Antibody edits at the surface of an Arsenicicoccus MOSC domain-containing protein

The target was a MOSC domain-containing protein from Arsenicicoccus: MATSVAPAWTLTGINVYPVKGEPGRSLRQAVLTDSGLVGDRAKKRPLLVATSRQADGDLRANLVVDMTDEELDGLQGQELRIGDVVVRLGARPSACDGLYAETVQGGDVLVGDRARVVRCCASF

The starting binder was an antibody Fv with a heavy and a light chain: VH: QVQLVQSGAEVKKPGASVKVSCKASGYTFDFSSINWMRQAPGQGLEWMGWILIEFRYAKYADKFQGRVTFTLDTSISTAYMELSRLRSDDTAVYYCARNKGYTLLKIDYWGQGTLVTVSS VL: DVVMTQSPLSLPVTLGQPASISCRSSQSFLERYNFNRFHWYLQKPGQSPQLLIYKVSNRASGVPDRFSGSGSGTDFTLKISRVEAEDVGVYYCMQGINLRGTFGQGTKLEIK

Predicted complex (target, then binder):
């Protein structure tokens, strides 16, 4: 009988793209704000989360997690806690892999941070 | 040893601006943030905001948004806080302080404070 | 915005006796917020503030083990098991939710 312990993953990459069309910069740690990662250019959809497999290509992902593609897709609409931050995983981009995300709680992210699903129902 | 040394006391009239300096030594001035706080006479601590040194990215408390600016001169390991359109209730001791790491607000080293007096 | 409310605001204590300071947050530190954003500071008379406790319960370097911190949700407590003369000053709780700092009003600890 499997336990009910939620899966845990690892943040394996943090990337910012300060200038449109130019190479990105990999960071060991960063600050996530309501407007995305500090050091990233301003965008309408400021945060893209991807798996390691998806990021291995030309995808300009901000946060890379060691999930399978199926695991990430299954989390659409869920909140993911990564170290000190919480993001809500949203829509799939029309032209590429990954999921857009919104910042629920900003803060530090570090490569190696534990990622897990946040349960939505808080106790009073 | 980590040290933050601030500029000296200032007396200003209402409507003027003040710029307080904070010179850092004893650590690498490119992996932390500088926080700014103030304390009015006989009152508690008030957080004004922080600046990330590496990206020169500042976040300001809502109360000060539009009146305060944080800047850096990394060539001399110095942070600055400028507060404009001064009022008498801006009279306070202003502190700079280092945050170890980017954003945990674990503020471990504080400057000695700078008294700014705003009087007509 | 988050408001941090300390109690009591004035705390006279006899030397050698325990002391307890409460801090209540207007916003809950739920599981998803990670408690690493709650700290305590001490400002001794005539000095700059100093970090006392970080992440709810961790003592900063050089802080004696008679100081302890605890709490969860909205309610946090600083305890001093045996007050000494050097403990006089103003104690501030502080939170850093969503990259914004907020201090409590302060608790002035005095020796009776």

Residues are numbered sequentially along each chain, without an antibody scheme. Nothing was measured experimentally; all structures and binding effects were computational predictions.

The site spanned strands and loops. Heavy CDR-H2 covered target Val31, Thr33 and Val38, while CDR-H3 reached target Gln29 and Asp108. The light loops met target Gln105 and Gly106, beside a charged patch of Glu79, Arg81 and Asp84. Each variant was built from, and compared with, the best design so far, called the parent.

With heavy L104V and light R32Y, the binder was predicted to hold the target more firmly. Light Arg32 had formed a salt bridge with target Glu79. The tyrosine instead lay against target Val118 and Cys120, nonpolar surfaces suited to a ring, and made a backbone hydrogen bond to Arg81. Light Tyr33 took over Glu79 with a hydrogen bond, perhaps offsetting the lost charge pair. Heavy position 104 only grazed the target with either residue. This variant became the parent.

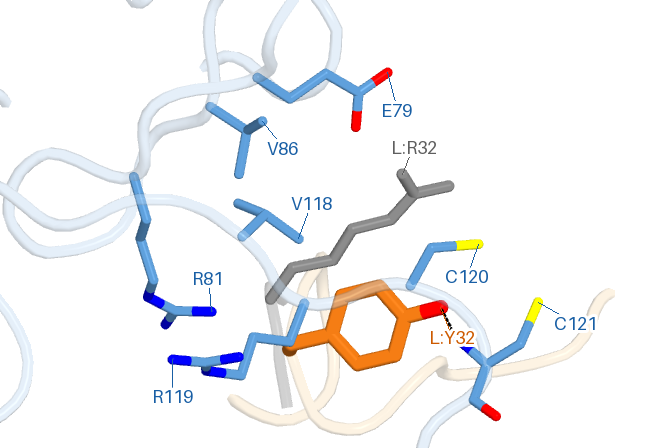
Light R32Y near target Glu79, Arg81, Val118 and Cys120, with the old side chain gray, the new one orange and target residues blue. The close-ups each come from a single predicted structure, whose polar contacts are dashed; some don't hold up in repeat predictions, and the text doesn't count them.

Introducing heavy T103S and light R37N increased the predicted affinity. Heavy position 103 gave up its hydrogen bonds to target Asp108, and light position 37 those to the backbone of target Asp84 and Gly106. Meanwhile heavy Lys106 gained a salt bridge with target Asp108, and light Asn98 settled against target Gln105. The smaller side chains may have let their neighbours fit better. Both edits were kept.

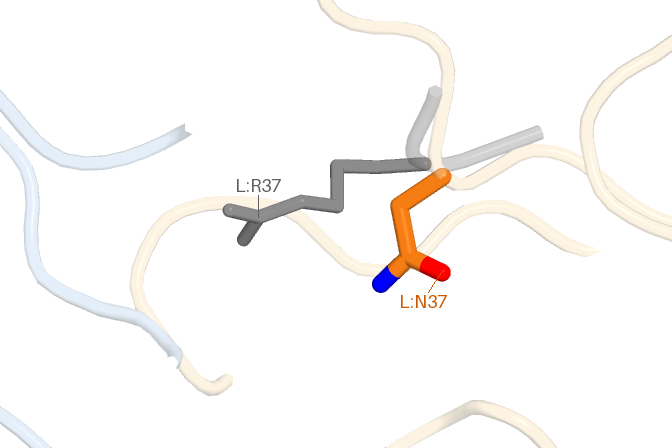
Light R37N, with the old binder laid onto the new pose and no target residue near enough to draw.

Against the target, the variant with heavy V104I, light N34G and light L99I performed better than the parent in the predictions. Heavy Ile104 kept the backbone hydrogen bond to target Asp108 and, being larger than valine, reached target Val31. Light Ile99 retained target Thr33 and Gly106 but left Gly107, and light position 34 stayed marginal. Target Asp108 gained a hydrogen bond from heavy Ser103 and lost its salt bridge. All three edits entered the new parent, their separate contributions unresolved.

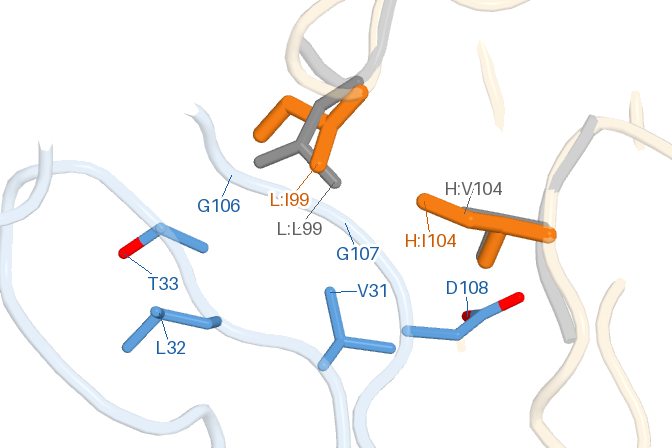
Light L99I and heavy V104I near target Val31, Thr33, Gly106 and Asp108.

Given heavy I104L, light F29Y and light N98L, the variant was expected to fall far short of the parent in binding. Light Asn98 had hydrogen-bonded to the backbone of target Gly106, which a leucine side chain cannot do. Heavy Leu104 still touched target Val31 but lost the backbone bond to Asp108. A new hydrogen bond from light Tyr29 to target Gln105 apparently did not compensate.

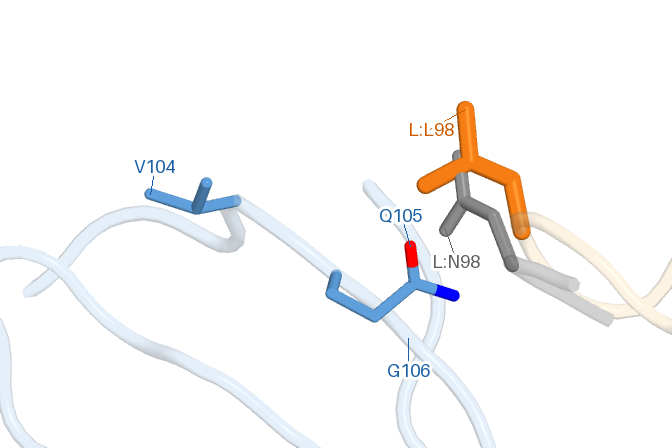
Light N98L beside target Val104, Gln105 and Gly106.

Light E31Y with light I99L seemed to hurt predicted binding. Light Tyr31 only brushed the target, where glutamate had made no steady contact. Light Leu99 added target Val31 and Gly107, but heavy Ser103 and light Tyr33 lost their hydrogen bonds to target Asp108 and Glu79, respectively. Those losses may have outweighed the wider packing, and the parent stayed.

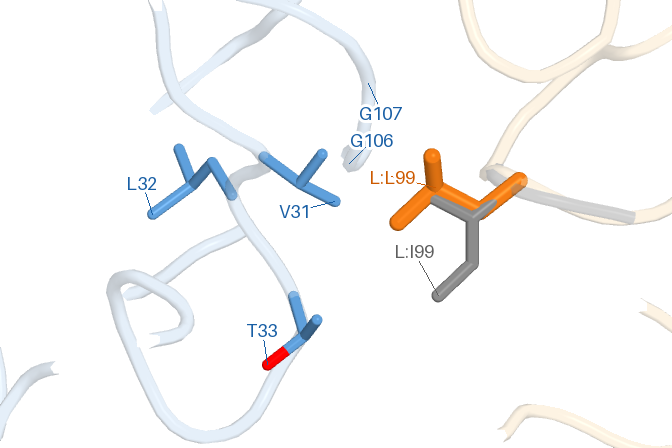
Light I99L near target Val31, Thr33, Gly106 and Gly107.

With heavy G101N, light Y32L and light F35Q, the modelled binder held the target far less firmly. The ring of light Phe35 had rested on target Arg81, Asp84, Val86 and Gln105, whereas flexible, polar glutamine found no lasting contact. Light Leu32 lost target Cys120. Heavy Asn101 remained peripheral, and heavy Ile104 lost its backbone bond to target Asp108. Removing the rings was a plausible cause.

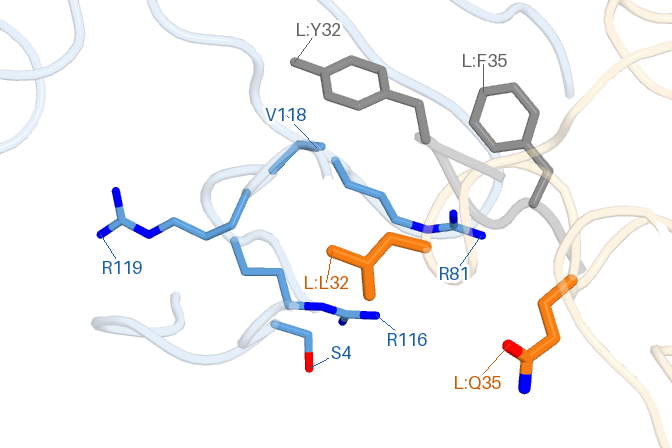
Light Y32L and F35Q near target Arg81, Val118 and Arg119, with the old binder laid onto the new pose.

Introducing heavy S103N, light Y32W and light G34L decreased the computed affinity. The pose shifted, and bulky light Trp32 sat on target Arg81, Asp84 and Val86 rather than Cys120. Heavy Asn103 did not keep serine's bond to target Asp108, light Leu34 found no steady partner, and light Tyr33 lost its bonds to target Glu79 and Arg81. The new packing seemingly came at the expense of polar contacts.

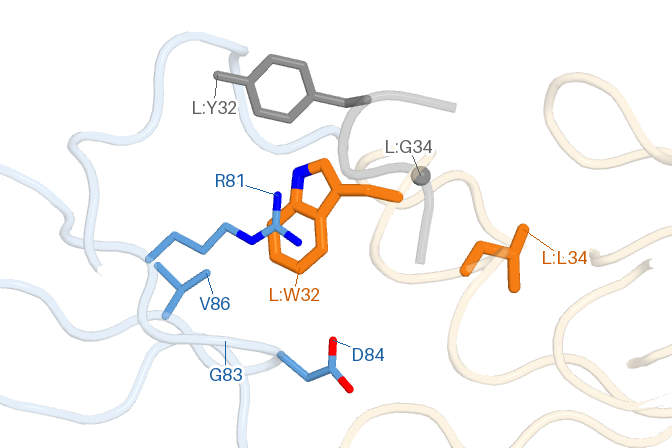
Light Y32W and G34L near target Arg81, Asp84 and Val86, with the old binder laid onto the new pose.

The variant with heavy I104V and light I97T was predicted to perform far worse than the parent. The shorter heavy Val104 kept its backbone bond to target Asp108 but no longer reached Val31. Light position 97 skimmed target Gln105 before and after. Lost hydrophobic contact may have contributed, though it hardly explained so large a drop.

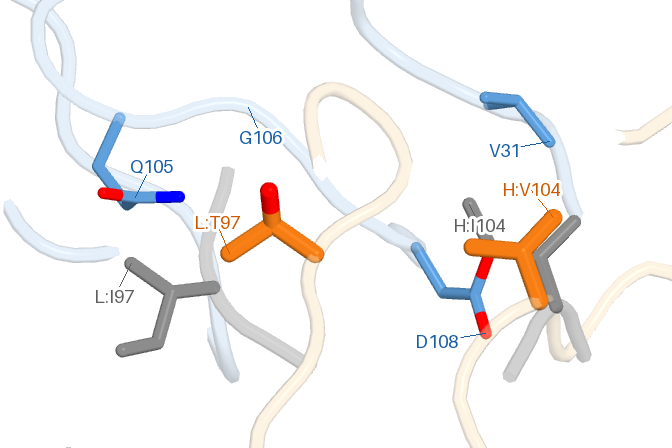
Heavy I104V and light I97T near target Val31, Gln105 and Asp108.

Given heavy Y57L and light F35D, binding was expected to fall well below the parent's. No reliable pose emerged, so the new contacts were unknown. Heavy Tyr57 had covered target Thr33 and Val38, so each chain lost an interface ring. Light Asp35 might also have been repelled by target Asp84.

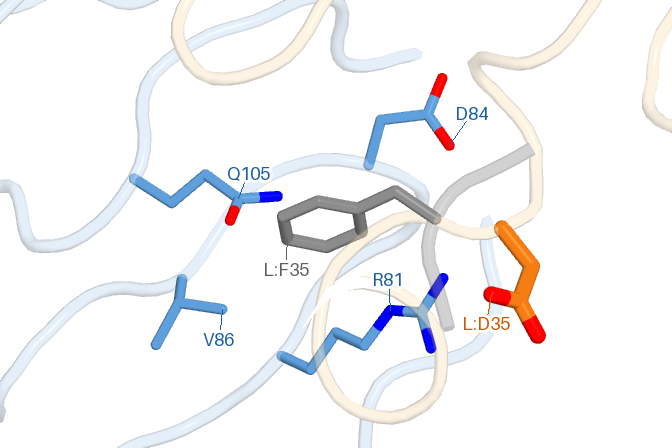
Light F35D with target Arg81, Asp84, Val86 and Gln105.

Heavy S103H with light F29L appeared to hurt modelled binding greatly. Heavy His103 lost the hydrogen bond to target Asp108, perhaps because its ring could not fit where a small hydroxyl had. Light Leu29 lost phenylalanine's contact with target Gln105, and light Phe35 also left that residue.

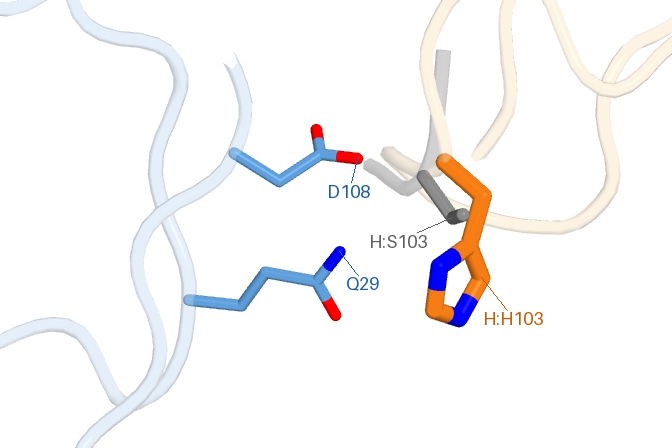
Heavy S103H near target Gln29 and Asp108.

With light F35R and light I99L, the binder was predicted to grip the target much less firmly. Light Arg35 kept none of the ring's contacts, even with acidic target Asp84 on offer. Light Leu99 again added target Val31 and Gly107, while heavy Ser103 lost its bond to target Asp108 and light Tyr32 left target Cys120.

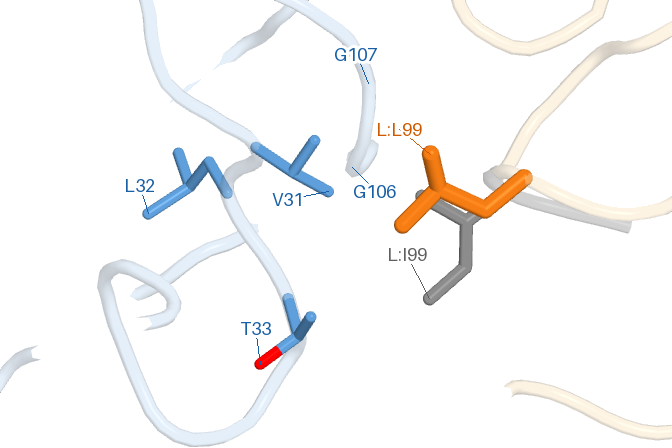
Light I99L beside target Val31, Thr33, Gly106 and Gly107.

Introducing heavy F55Y and light F35E lowered the predicted affinity. Heavy Tyr55 covered target Val38 and Gly39 just as phenylalanine had, its hydroxyl adding no bond. Light Glu35 disengaged, and hydrogen bonds to target Glu79 and Asp108 disappeared, although light Asn36 gained one to target Asp84. The missing ring was the likelier cause.

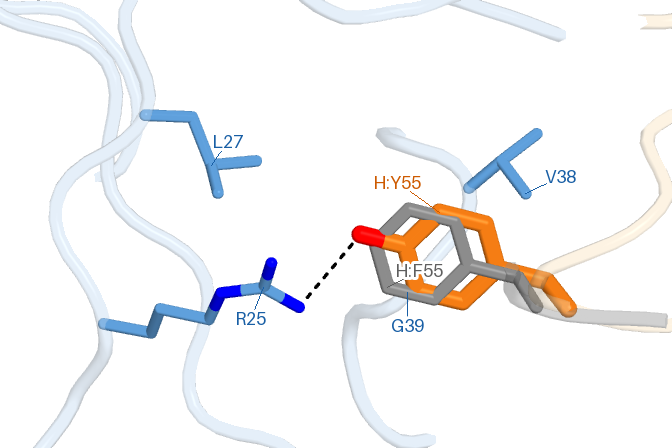
Heavy F55Y near target Arg25, Leu27, Val38 and Gly39.

The variant with heavy Y102G and light I99L was computed to perform worse than the parent. Heavy Gly102 exchanged ring packing on target Gln29 for a backbone hydrogen bond, and may have loosened the loop. Light Leu99 reached target Val31, but heavy Ile104 lost it.

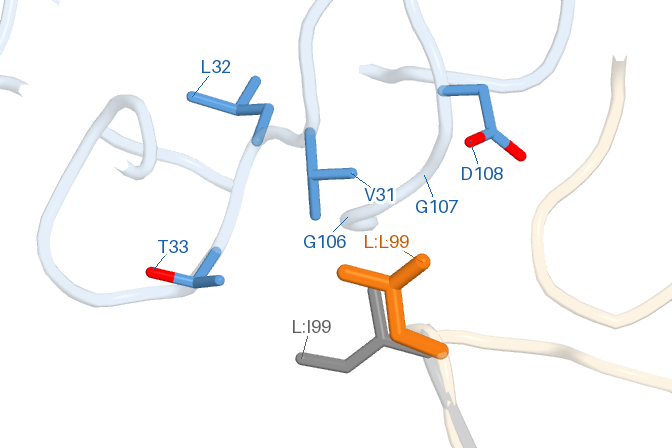
Light I99L near target Val31, Thr33, Gly107 and Asp108.

Given light G34N and light I99L, both returns to starting residues, the variant was expected to fall short of the parent. Light Asn34, like glycine, scarcely met target Arg81. Light Leu99 spread onto target Val31 and Gly107, and heavy Ser103 lost its bond to target Asp108. Every return to leucine had fared worse despite its broader contact, suggesting that β-branched isoleucine fitted better, although the edit never came alone.

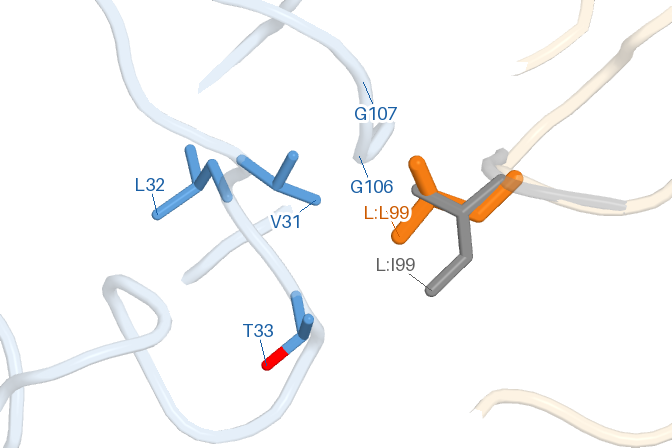
Light I99L with target Val31, Leu32, Thr33, Gly106 and Gly107.

Light Y32F with light N37R seemed to weaken predicted binding. Light Phe32 kept target Cys120 and added Val118, while light Arg37 restored hydrogen bonds to the backbone of target Asp84 and Gly106 that asparagine lacked. These apparent gains did not explain the outcome.

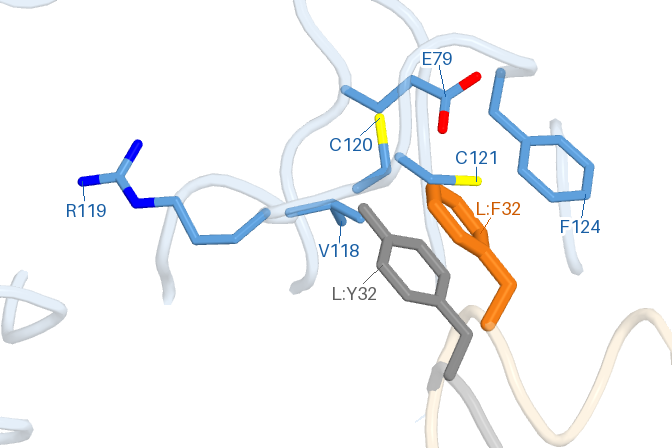
Light Y32F near target Glu79, Val118 and Cys120.

With heavy G101Y, light F35E and light I99P, the binder's computed hold was far weaker. It could not be placed with confidence. Heavy Gly101 had sat at the fringe of target Gln29, where tyrosine might crowd. Glutamate removed the ring at light position 35, and proline might have distorted the light loop over target Thr33 and Gly106.

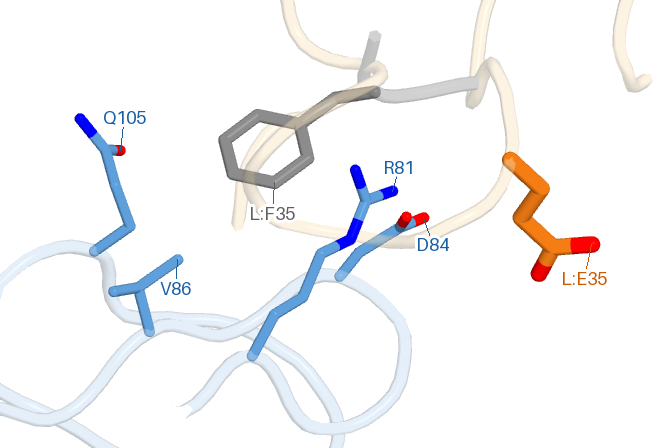
Light F35E near target Arg81, Asp84, Val86 and Gln105, with the variant laid onto the parent's pose.

Introducing light F29L and light I99N sharply decreased the predicted affinity. The pose was again uncertain. In the parent, light Phe29 had leaned on target Gln105 and light Ile99 on target Thr33 and Gly106, packing that a smaller leucine and a polar asparagine probably could not sustain.

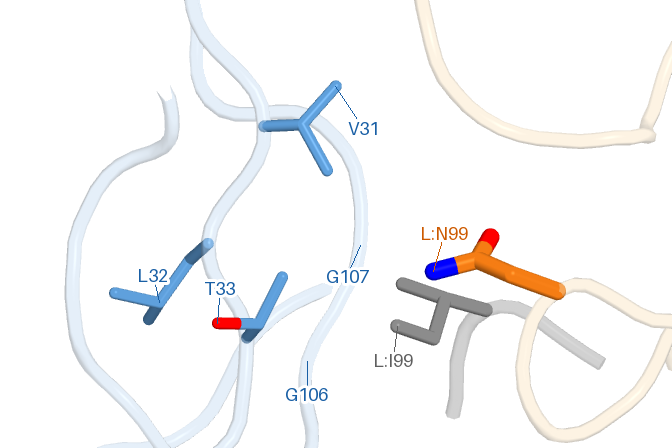
Light I99N with target Val31, Thr33, Gly106 and Gly107.

The best design overall was the third variant, predicted to bind far better than the start, with a confidently modelled interface. It carried heavy T103S and L104I, and light R32Y, N34G, R37N and L99I: VH: QVQLVQSGAEVKKPGASVKVSCKASGYTFDFSSINWMRQAPGQGLEWMGWILIEFRYAKYADKFQGRVTFTLDTSISTAYMELSRLRSDDTAVYYCARNKGYSILKIDYWGQGTLVTVSS VL: DVVMTQSPLSLPVTLGQPASISCRSSQSFLEYYGFNNFHWYLQKPGQSPQLLIYKVSNRASGVPDRFSGSGSGTDFTLKISRVEAEDVGVYYCMQGINIRGTFGQGTKLEIK

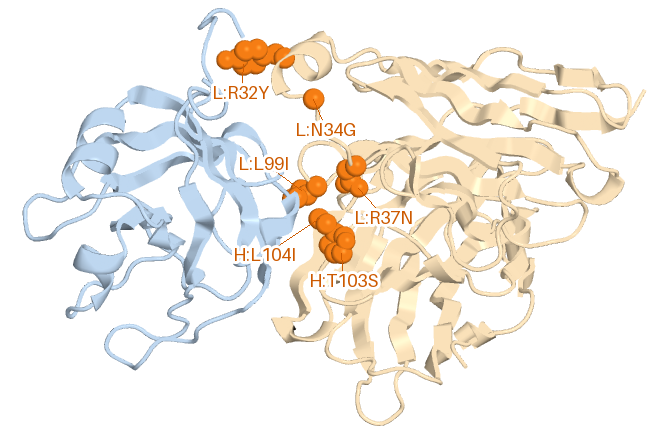
The final complex, with the target pale blue, the binder pale orange and side chains that differ from the start as orange spheres.

On the heavy chain, the predictions favored nonpolar and aromatic cover for target Val31, Thr33 and Val38, supplied by Trp50, Leu52, Phe55, Tyr57 and Ile104. Around that patch, the best design placed acidic heavy Glu54 at target Arg25, the ring of heavy Tyr102 on target Gln29, and the small hydroxyl of heavy Ser103 and the backbone of heavy Ile104 at target Asp108.

On the light chain, they favored aromatic rings: Phe29 on target Gln105, Tyr32 on target Cys120, Tyr33 bonding to target Glu79 and Arg81, and Phe35 across target Arg81, Asp84, Val86 and Gln105. Target Gly106 was best met by the amide of light Asn98 and the branched side chain of light Ile99. Although edits always came in groups, the predictions argued against polar or charged residues at light position 35, replacing light Asn98 or Ile99, enlarging heavy Ser103 or Gly101, and trading established hydrogen bonds for extra packing.